The starting design was a 67-residue minibinder, with two helices joined by a short loop, modelled against a MerR family DNA-binding transcriptional regulator from a Planctomycetota bacterium. All structures and binding effects described here were computed, not measured.

Target sequence: MKNEAAGTVVATMKPPKKLYKIGEIIRYYASPQGTRISRQTLHNYTQLGLIVEAERTESGHRLYDESVFERLRRIDLYKLHHSLQEVRELLDRQDAEAGSKPGTAPDQG

Starting design: SEKEMKRIKKEMAKLQKKIDKVGKKLKKAKKLSVKKLDKVLDELAKLMTAFYALKRRLDALEAAAAQ

Predicted complex (target, then binder):
Amino acid sequence: MKNEAAGTVVATMKPPKKLYKIGEIIRYYASPQGTRISRQTLHNYTQLGLIVEAERTESGHRLYDESVFERLRRIDLYKLHHSLQEVRELLDRQDAEAGSKPGTAPDQG
Amino acid sequence: SEKEMKRIKKEMAKLQKKIDKVGKKLKKAKKLSVKKLDKVLDELAKLMTAFYALKRRLDALEAAAAQ
Repeated sequence: MKNEAAGTVVATMKPPKKLYKIGEIIRYYASPQGTRISRQTLHNYTQLGLIVEAERTESGHRLYDESVFERLRRIDLYKLHHSLQEVRELLDRQDAEAGSKPGTAPDQG
Repeated sequence: SEKEMKRIKKEMAKLQKKIDKVGKKLKKAKKLSVKKLDKVLDELAKLMTAFYALKRRLDALEAAAAQ
């Protein structure tokens, strides 16, 4: 196929992931209450390290991969009973366990 | 109708009790395994989605009734 020859570099690298700007996250994410998240809240979460950008555009805009949506859902649920500092600690614990070797499945069932 | 609003309020109260019960598990989040914590978060998300969907329907019915 014509595009396979042009895509030889792609075969040595992962396919590009879908990446989202802040405005797209606001557009697509609905909180557990079904409300829109504000730009200010997303900025605050980024500053606190609760969400982490994956890349930046050439013009410097922050980009997030699709895992940001599940991350936001967890933040909003944890916030019901915890301070943002405590939420960060819970997320760090989950990240540490999820960052274990993929072949070492925590779910042995 | 007033009958439908009563049914919605009753179901919301049931969901609220479940949300409160599951939410209390999150107060002890540091004592839960990560696997258990994931299950609690998933359950809570489902309950809250159902609750707030009903709340939106109830709000619309109450606004219509106030005309």

The binder lay mainly along the target's helical stretch from Arg73 to Glu97. Its first helix met target His81, His82 and Leu90, while backbone groups in and near its loop hydrogen-bonded to target Arg93. On its second helix, Asp38 formed a salt bridge with target Arg74, Leu41 rested against target Arg74, Leu77 and Tyr78, and Met48 and Tyr52 reached the target loop around Gln33. Each step mutated the best design so far, called the template.

## Step 1: D42L+L44H

Binder Asp42 sat near the like-charged target Glu70, and binder Leu44 lay against target Leu77. With both mutated, predicted affinity fell, and the template was kept. Leu42 found no steady partner, while His44 retained the Leu77 contact and hydrogen-bonded to target Arg73. Placing a polar ring against a leucine may have cost more than the bond returned, though neither mutation was tested alone.

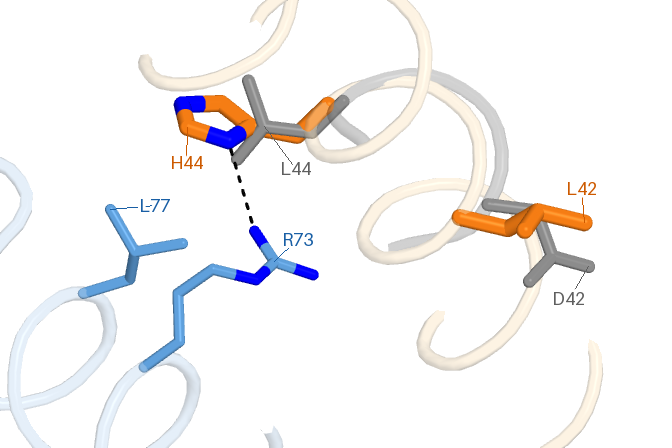
D42L+L44H near target Arg73 and Leu77, with the old binder laid onto the new pose, old side chains gray, new ones orange and target residues blue. Only one of the repeated predictions is pictured each time, with dashes for its possible hydrogen bonds; the discussion ignores those that don't recur across predictions.

## Step 2: S33V+R56I

Ser33 in the binder's loop grazed target Arg93, and Arg56 on its second helix had no steady target contact. The pair was strongly disfavored by the calculation, which found no reliable binding pose. The sparse original contacts did not explain so large an effect.

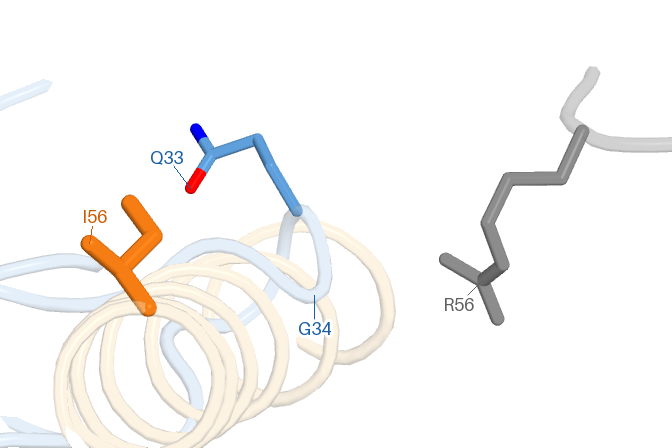
R56I with target Gln33 and Gly34, the variant laid onto the template's pose.

## Step 3: K27E+L44V

Binder Lys27 leaned on target His81, and binder Leu44 on target Leu77. Predicted affinity decreased sharply, and the variant could not be placed with confidence. Either the charge reversal or the shorter, β-branched valine may have disturbed the fit.

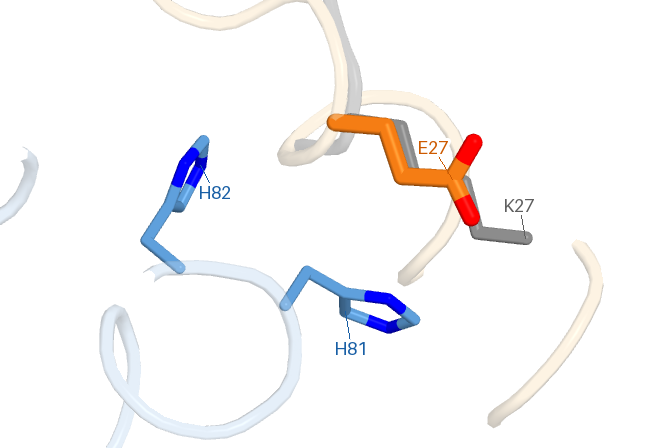
K27E with target His81 and His82.

## Step 4: G23S

Gly23, on the binder's first helix, hydrogen-bonded to target His81 through its backbone. The predicted effect of serine was positive, and G23S entered the template. Ser23 kept the backbone bond and added a side-chain bond to His81, while binder Leu26 lost its packing against that histidine. The small hydroxyl probably suited the polar ring well enough to outweigh that loss.

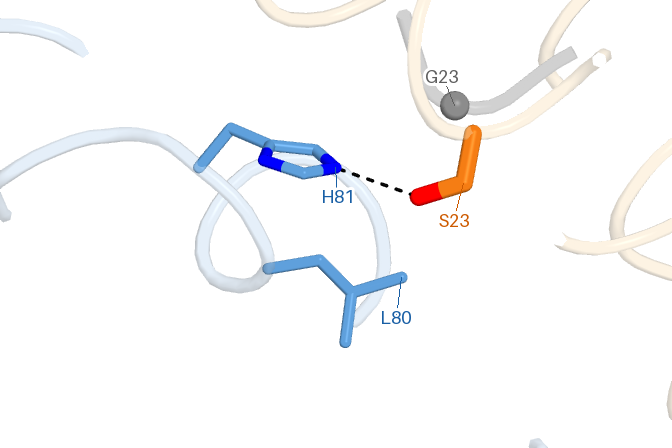
G23S with target Leu80 and His81.

## Step 5: L32A+L44I

The backbone of binder Leu32 bonded to target Arg93, and binder Leu44 touched target Leu77. The variant was a much poorer predicted binder, with no dependable pose. Alanine may have removed support for the loop, or isoleucine, β-branched like the earlier valine, may have fitted badly at position 44.

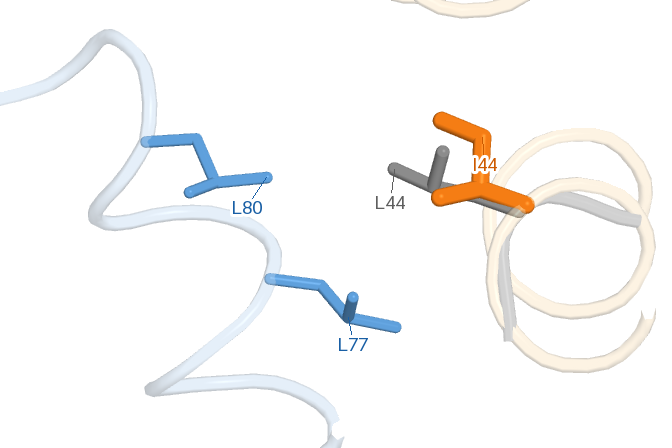
L44I with target Leu77 and Leu80, the variant superposed on the template's pose.

## Step 6: L37Y

Leu37, on the binder's second helix, lightly contacted target Tyr78, Leu90, Arg93 and Gln94. Predicted affinity fell steeply with this single mutation, and no convincing complex emerged. Although its contacts were light, the leucine probably occupied a space too confined for tyrosine's ring and hydroxyl.

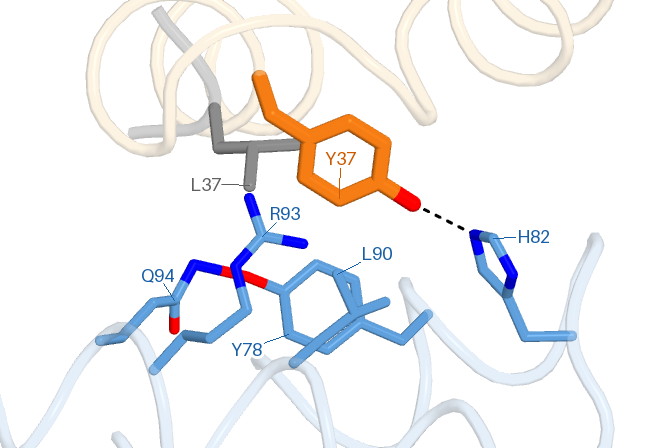
L37Y with target Tyr78, His82, Leu90, Arg93 and Gln94.

## Step 7: K24I+L26V+L32D+D42E

Binder Lys24 brushed target His81, Leu26 met target Tyr78 and His82, and Leu32 bonded to target Arg93. Binder Asp42, still near target Glu70, by now formed a salt bridge with target Arg73. The predicted effect was strongly negative, leaving the pose uncertain. Shortening one leucine and replacing another with a charge may have loosened the region around the loop, but the mutations could not be separated.

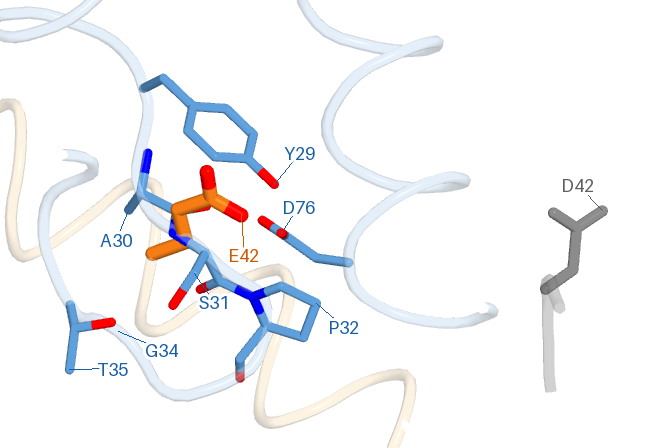
D42E with target residues including Tyr29, Pro32 and Asp76, the variant laid onto the template's pose.

## Step 8: A45T+T49V

On the binder's second helix, Ala45 lay against target Arg73, and Thr49 had no steady partner. Predicted affinity rose, and both mutations were carried forward. Thr45 kept the packing and added a hydrogen bond to Arg73, while Val49 just reached target Pro32. Binder Leu41 gained a backbone bond to Arg73, and binder Leu26 and Met48 settled against target Leu77. Threonine plausibly suited both the arginine's aliphatic stem and its polar tip, although the gain belonged to the pair.

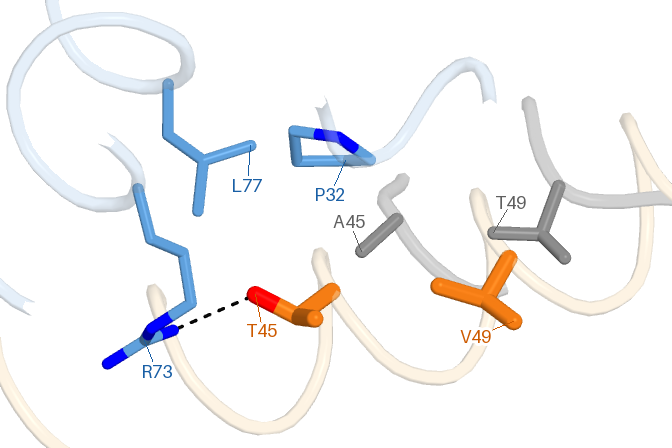
A45T+T49V with target Pro32, Arg73 and Leu77.

## Step 9: D38E+T45Q

Binder Asp38 paired with target Arg74 and hydrogen-bonded to target Gln94, while binder Thr45 engaged target Arg73. The calculation strongly disfavored the variant and gave no trustworthy pose. Both mutations kept polarity but added length, suggesting that at least one site depended on a short reach.

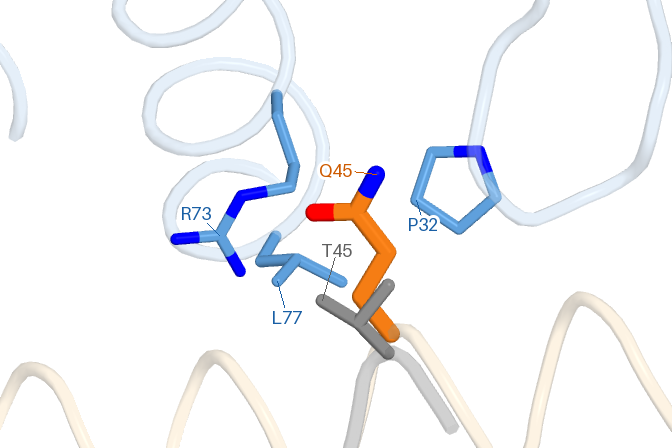
T45Q with target Pro32, Arg73 and Leu77, the variant overlaid on the template's pose.

## Step 10: A29L+S33Y

Binder Ala29 sat against target Leu90 and bonded through its backbone to target Arg93, which binder Ser33 grazed. A large decrease in predicted affinity followed, without a well-defined complex. The bulkier side chains may have kept the binder's backbone away from Arg93.

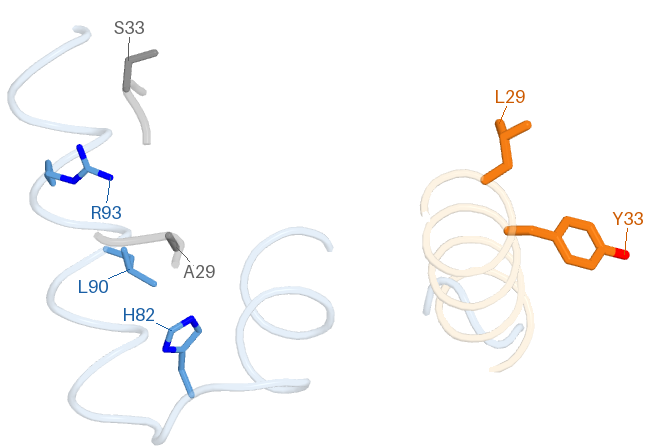
A29L+S33Y with target His82, Leu90 and Arg93, the variant laid onto the template's pose.

## Step 11: K24T+K27Y+K30M+T45L

Binder Lys27 contacted target His81, as Lys24 did faintly. Binder Lys30 formed a salt bridge with target Glu86, and Thr45 bonded to target Arg73. The result was a far poorer predicted binder whose placement was unresolved. Methionine could not supply the salt bridge, nor leucine the side-chain hydrogen bond, so either loss may have contributed.

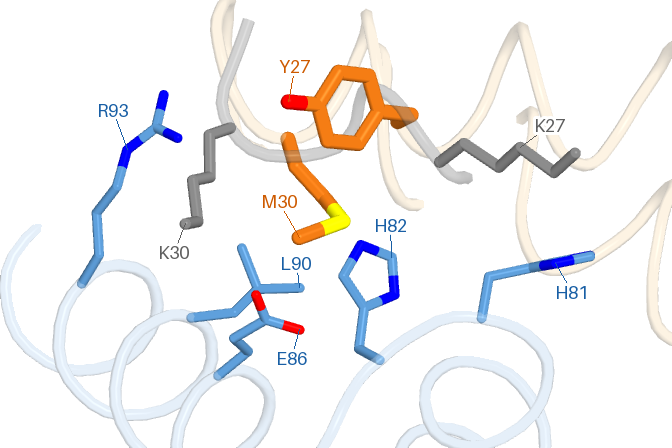
K27Y+K30M with target His81, His82, Glu86, Leu90 and Arg93.

## Step 12: K24A+L44A+K46D+A50P

Binder Lys24 skimmed target His81 and Leu44 rested on target Leu77, whereas Lys46 and Ala50 had no steady target contacts. Predicted affinity increased, and this variant became the template.

Ala44 still touched Leu77, but the other new residues made no lasting contact. Elsewhere, binder Lys30 gained packing against target Glu86, Val49 against target Pro32, and Arg56 bonded to the backbone of target Gln33. Binder Ser23 lost its backbone bond to His81, and Leu26 left target Leu77 and Tyr78. The smaller residue at 44 may have let the helix settle toward the target loop. Proline, which usually bends or strains a helix, may also have shifted it, but no mutation was isolated.

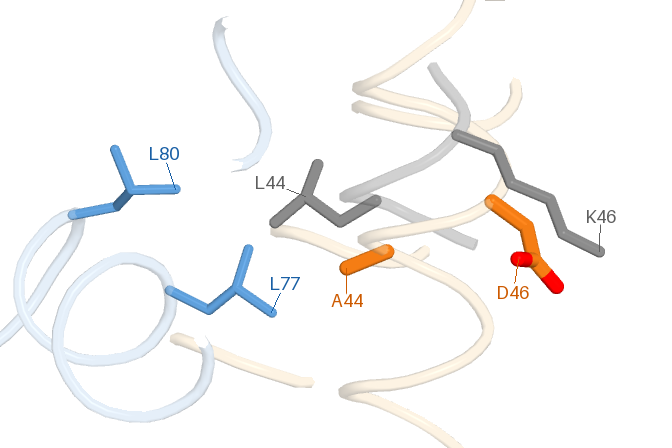
L44A+K46D with target Leu77 and Leu80.

## Step 13: L32F+L41Y

Binder Leu32 bonded to target Arg93. Binder Leu41 nestled against target Arg74, Leu77 and Tyr78, with a backbone bond to target Arg73. Predicted affinity fell sharply. Phe32 kept its backbone bond, while Tyr41 traded Tyr78 for packing against target Glu70 and Arg73, and hydrogen-bonded to the latter. Binder Asp42 and Thr45 lost their hold on Arg73, suggesting that tyrosine disrupted the network around it.

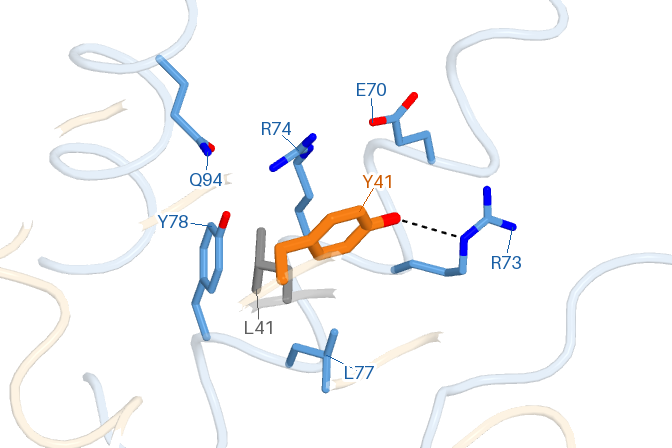
L41Y with target Glu70, Arg73, Arg74, Leu77, Tyr78 and Gln94.

## Step 14: L41Y

Binder Leu41, seated against target Arg74, Leu77 and Tyr78, was next mutated alone. The predicted effect was negative, though less so than in step 13. Tyr41 made the same contacts, and binder Asp42 and Thr45 again lost their polar bonds to target Arg73, consistent with competition for that arginine. The comparison implied that L32F had added a penalty, which its unchanged contact did not explain.

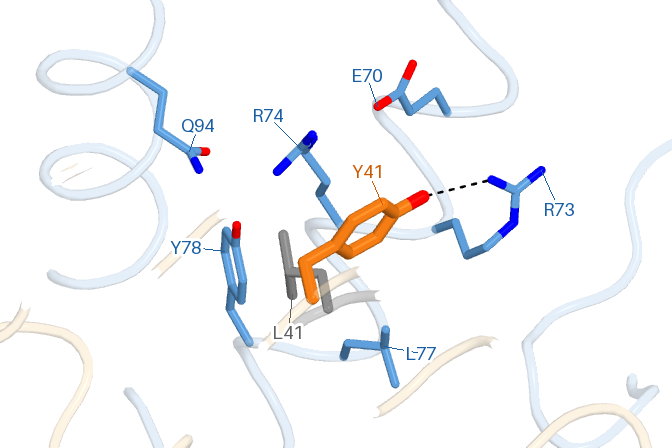
L41Y with target residues including Arg73, Arg74, Leu77 and Tyr78.

## Step 15: V34E+V49W

Binder Val34 lay against target Arg93, Gln94 and Glu97, and binder Val49 against target Pro32. The pair was heavily disfavored by the calculation. Glu34 formed salt bridges with target Arg74 and Arg93 but sat near the like-charged Glu97, while Trp49 met target Ala30 instead of Pro32. Repulsion, excess bulk or both may have outweighed the new bridges.

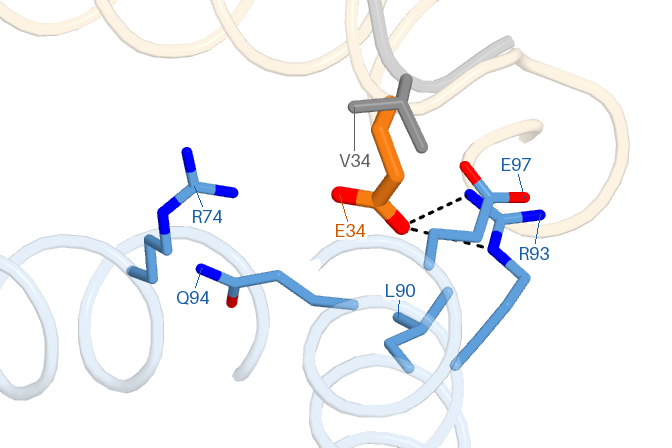
V34E with target Arg74, Leu90, Arg93, Gln94 and Glu97, the old binder laid onto the new pose.

## Step 16: V22S+K36E+V40T+E43D

Val22 on the binder's first helix and Lys36, Val40 and Glu43 on its second had no steady target contacts. Predicted affinity was essentially unchanged, and the template stayed. The replacements also remained off the interface, which probably explained the tolerance. Added packing by binder Leu26 and Leu37 against target Tyr78 brought no net gain.

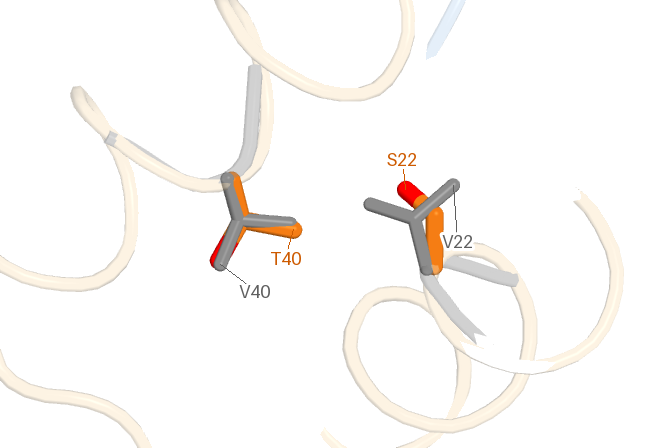
V22S+V40T, with no target residue close enough to draw.

## Step 17: V40T

Binder Val40, which lacked a steady target partner, was mutated alone. The predicted effect was neutral, and the mutation was not kept. Thr40 likewise stayed clear of the target, although binder Leu37 gained contact with target Tyr78 and Gln94. Threonine's similarity in shape to valine probably made it easy to accommodate.

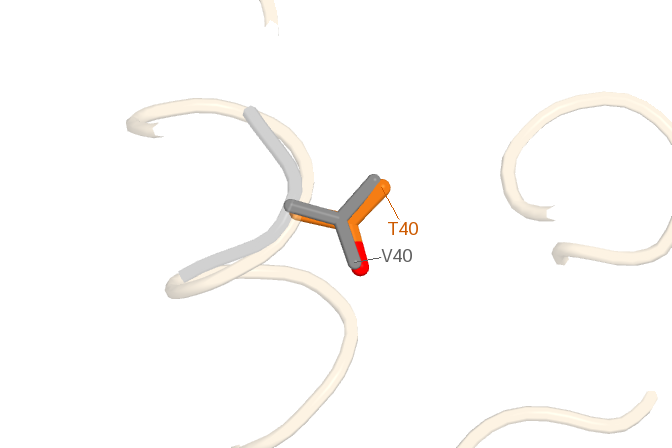
V40T, with no target residue near enough to be shown.

## The final design and the target's preferences

The best design came from step 12 and carried G23S+K24A+L44A+A45T+K46D+T49V+A50P. It was a far better predicted binder than the start, with a confidently modelled interface.

Final design: SEKEMKRIKKEMAKLQKKIDKVSAKLKKAKKLSVKKLDKVLDEATDLMVPFYALKRRLDALEAAAAQ

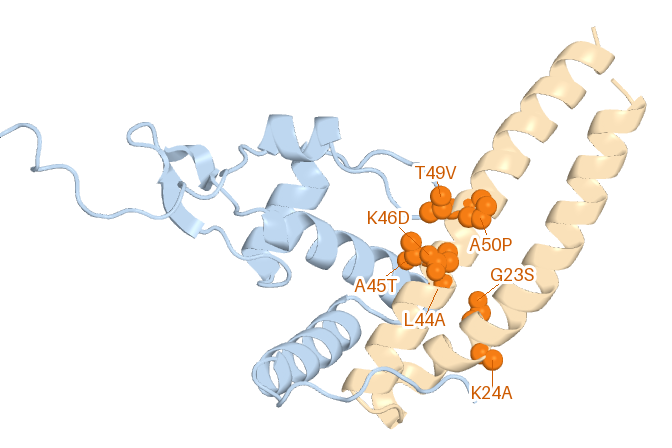
The whole final complex, with the target pale blue, the binder pale orange and side chains that differ from the start as orange spheres.

At the centre of the interface, the predictions favored short polar side chains facing the target's arginines: binder Asp38 for Arg74, and binder Asp42 and Thr45 for Arg73. Beside them, leucine was preferred to tyrosine at binder positions 37 and 41, and alanine sufficed at 44 against target Leu77. Binder Met48, Val49 and Tyr52 covered the target loop at Pro32 and Gln33, with Arg56 supplying a hydrogen bond.

Elsewhere, the predictions favored serine over glycine at binder position 23, near target His81. The best design also kept Lys27 against that histidine, a positive Lys30 for target Glu86, and compact Ala29 and Val34 flanking the loop, where the backbone of Leu32 held target Arg93.

The calculation disfavored every variant that replaced binder Leu32, enlarged positions 29 or 33, lengthened 38, or put glutamine or leucine at 45. The same held for histidine or a β-branched residue at 44, and for glutamate at 34 together with tryptophan at 49. Because these mutations came in combinations, they were less certain warnings than the tyrosines at 37 and 41. Overall, the predictions favored compact side chains that preserved the bonds to target Arg73, Arg74 and Arg93.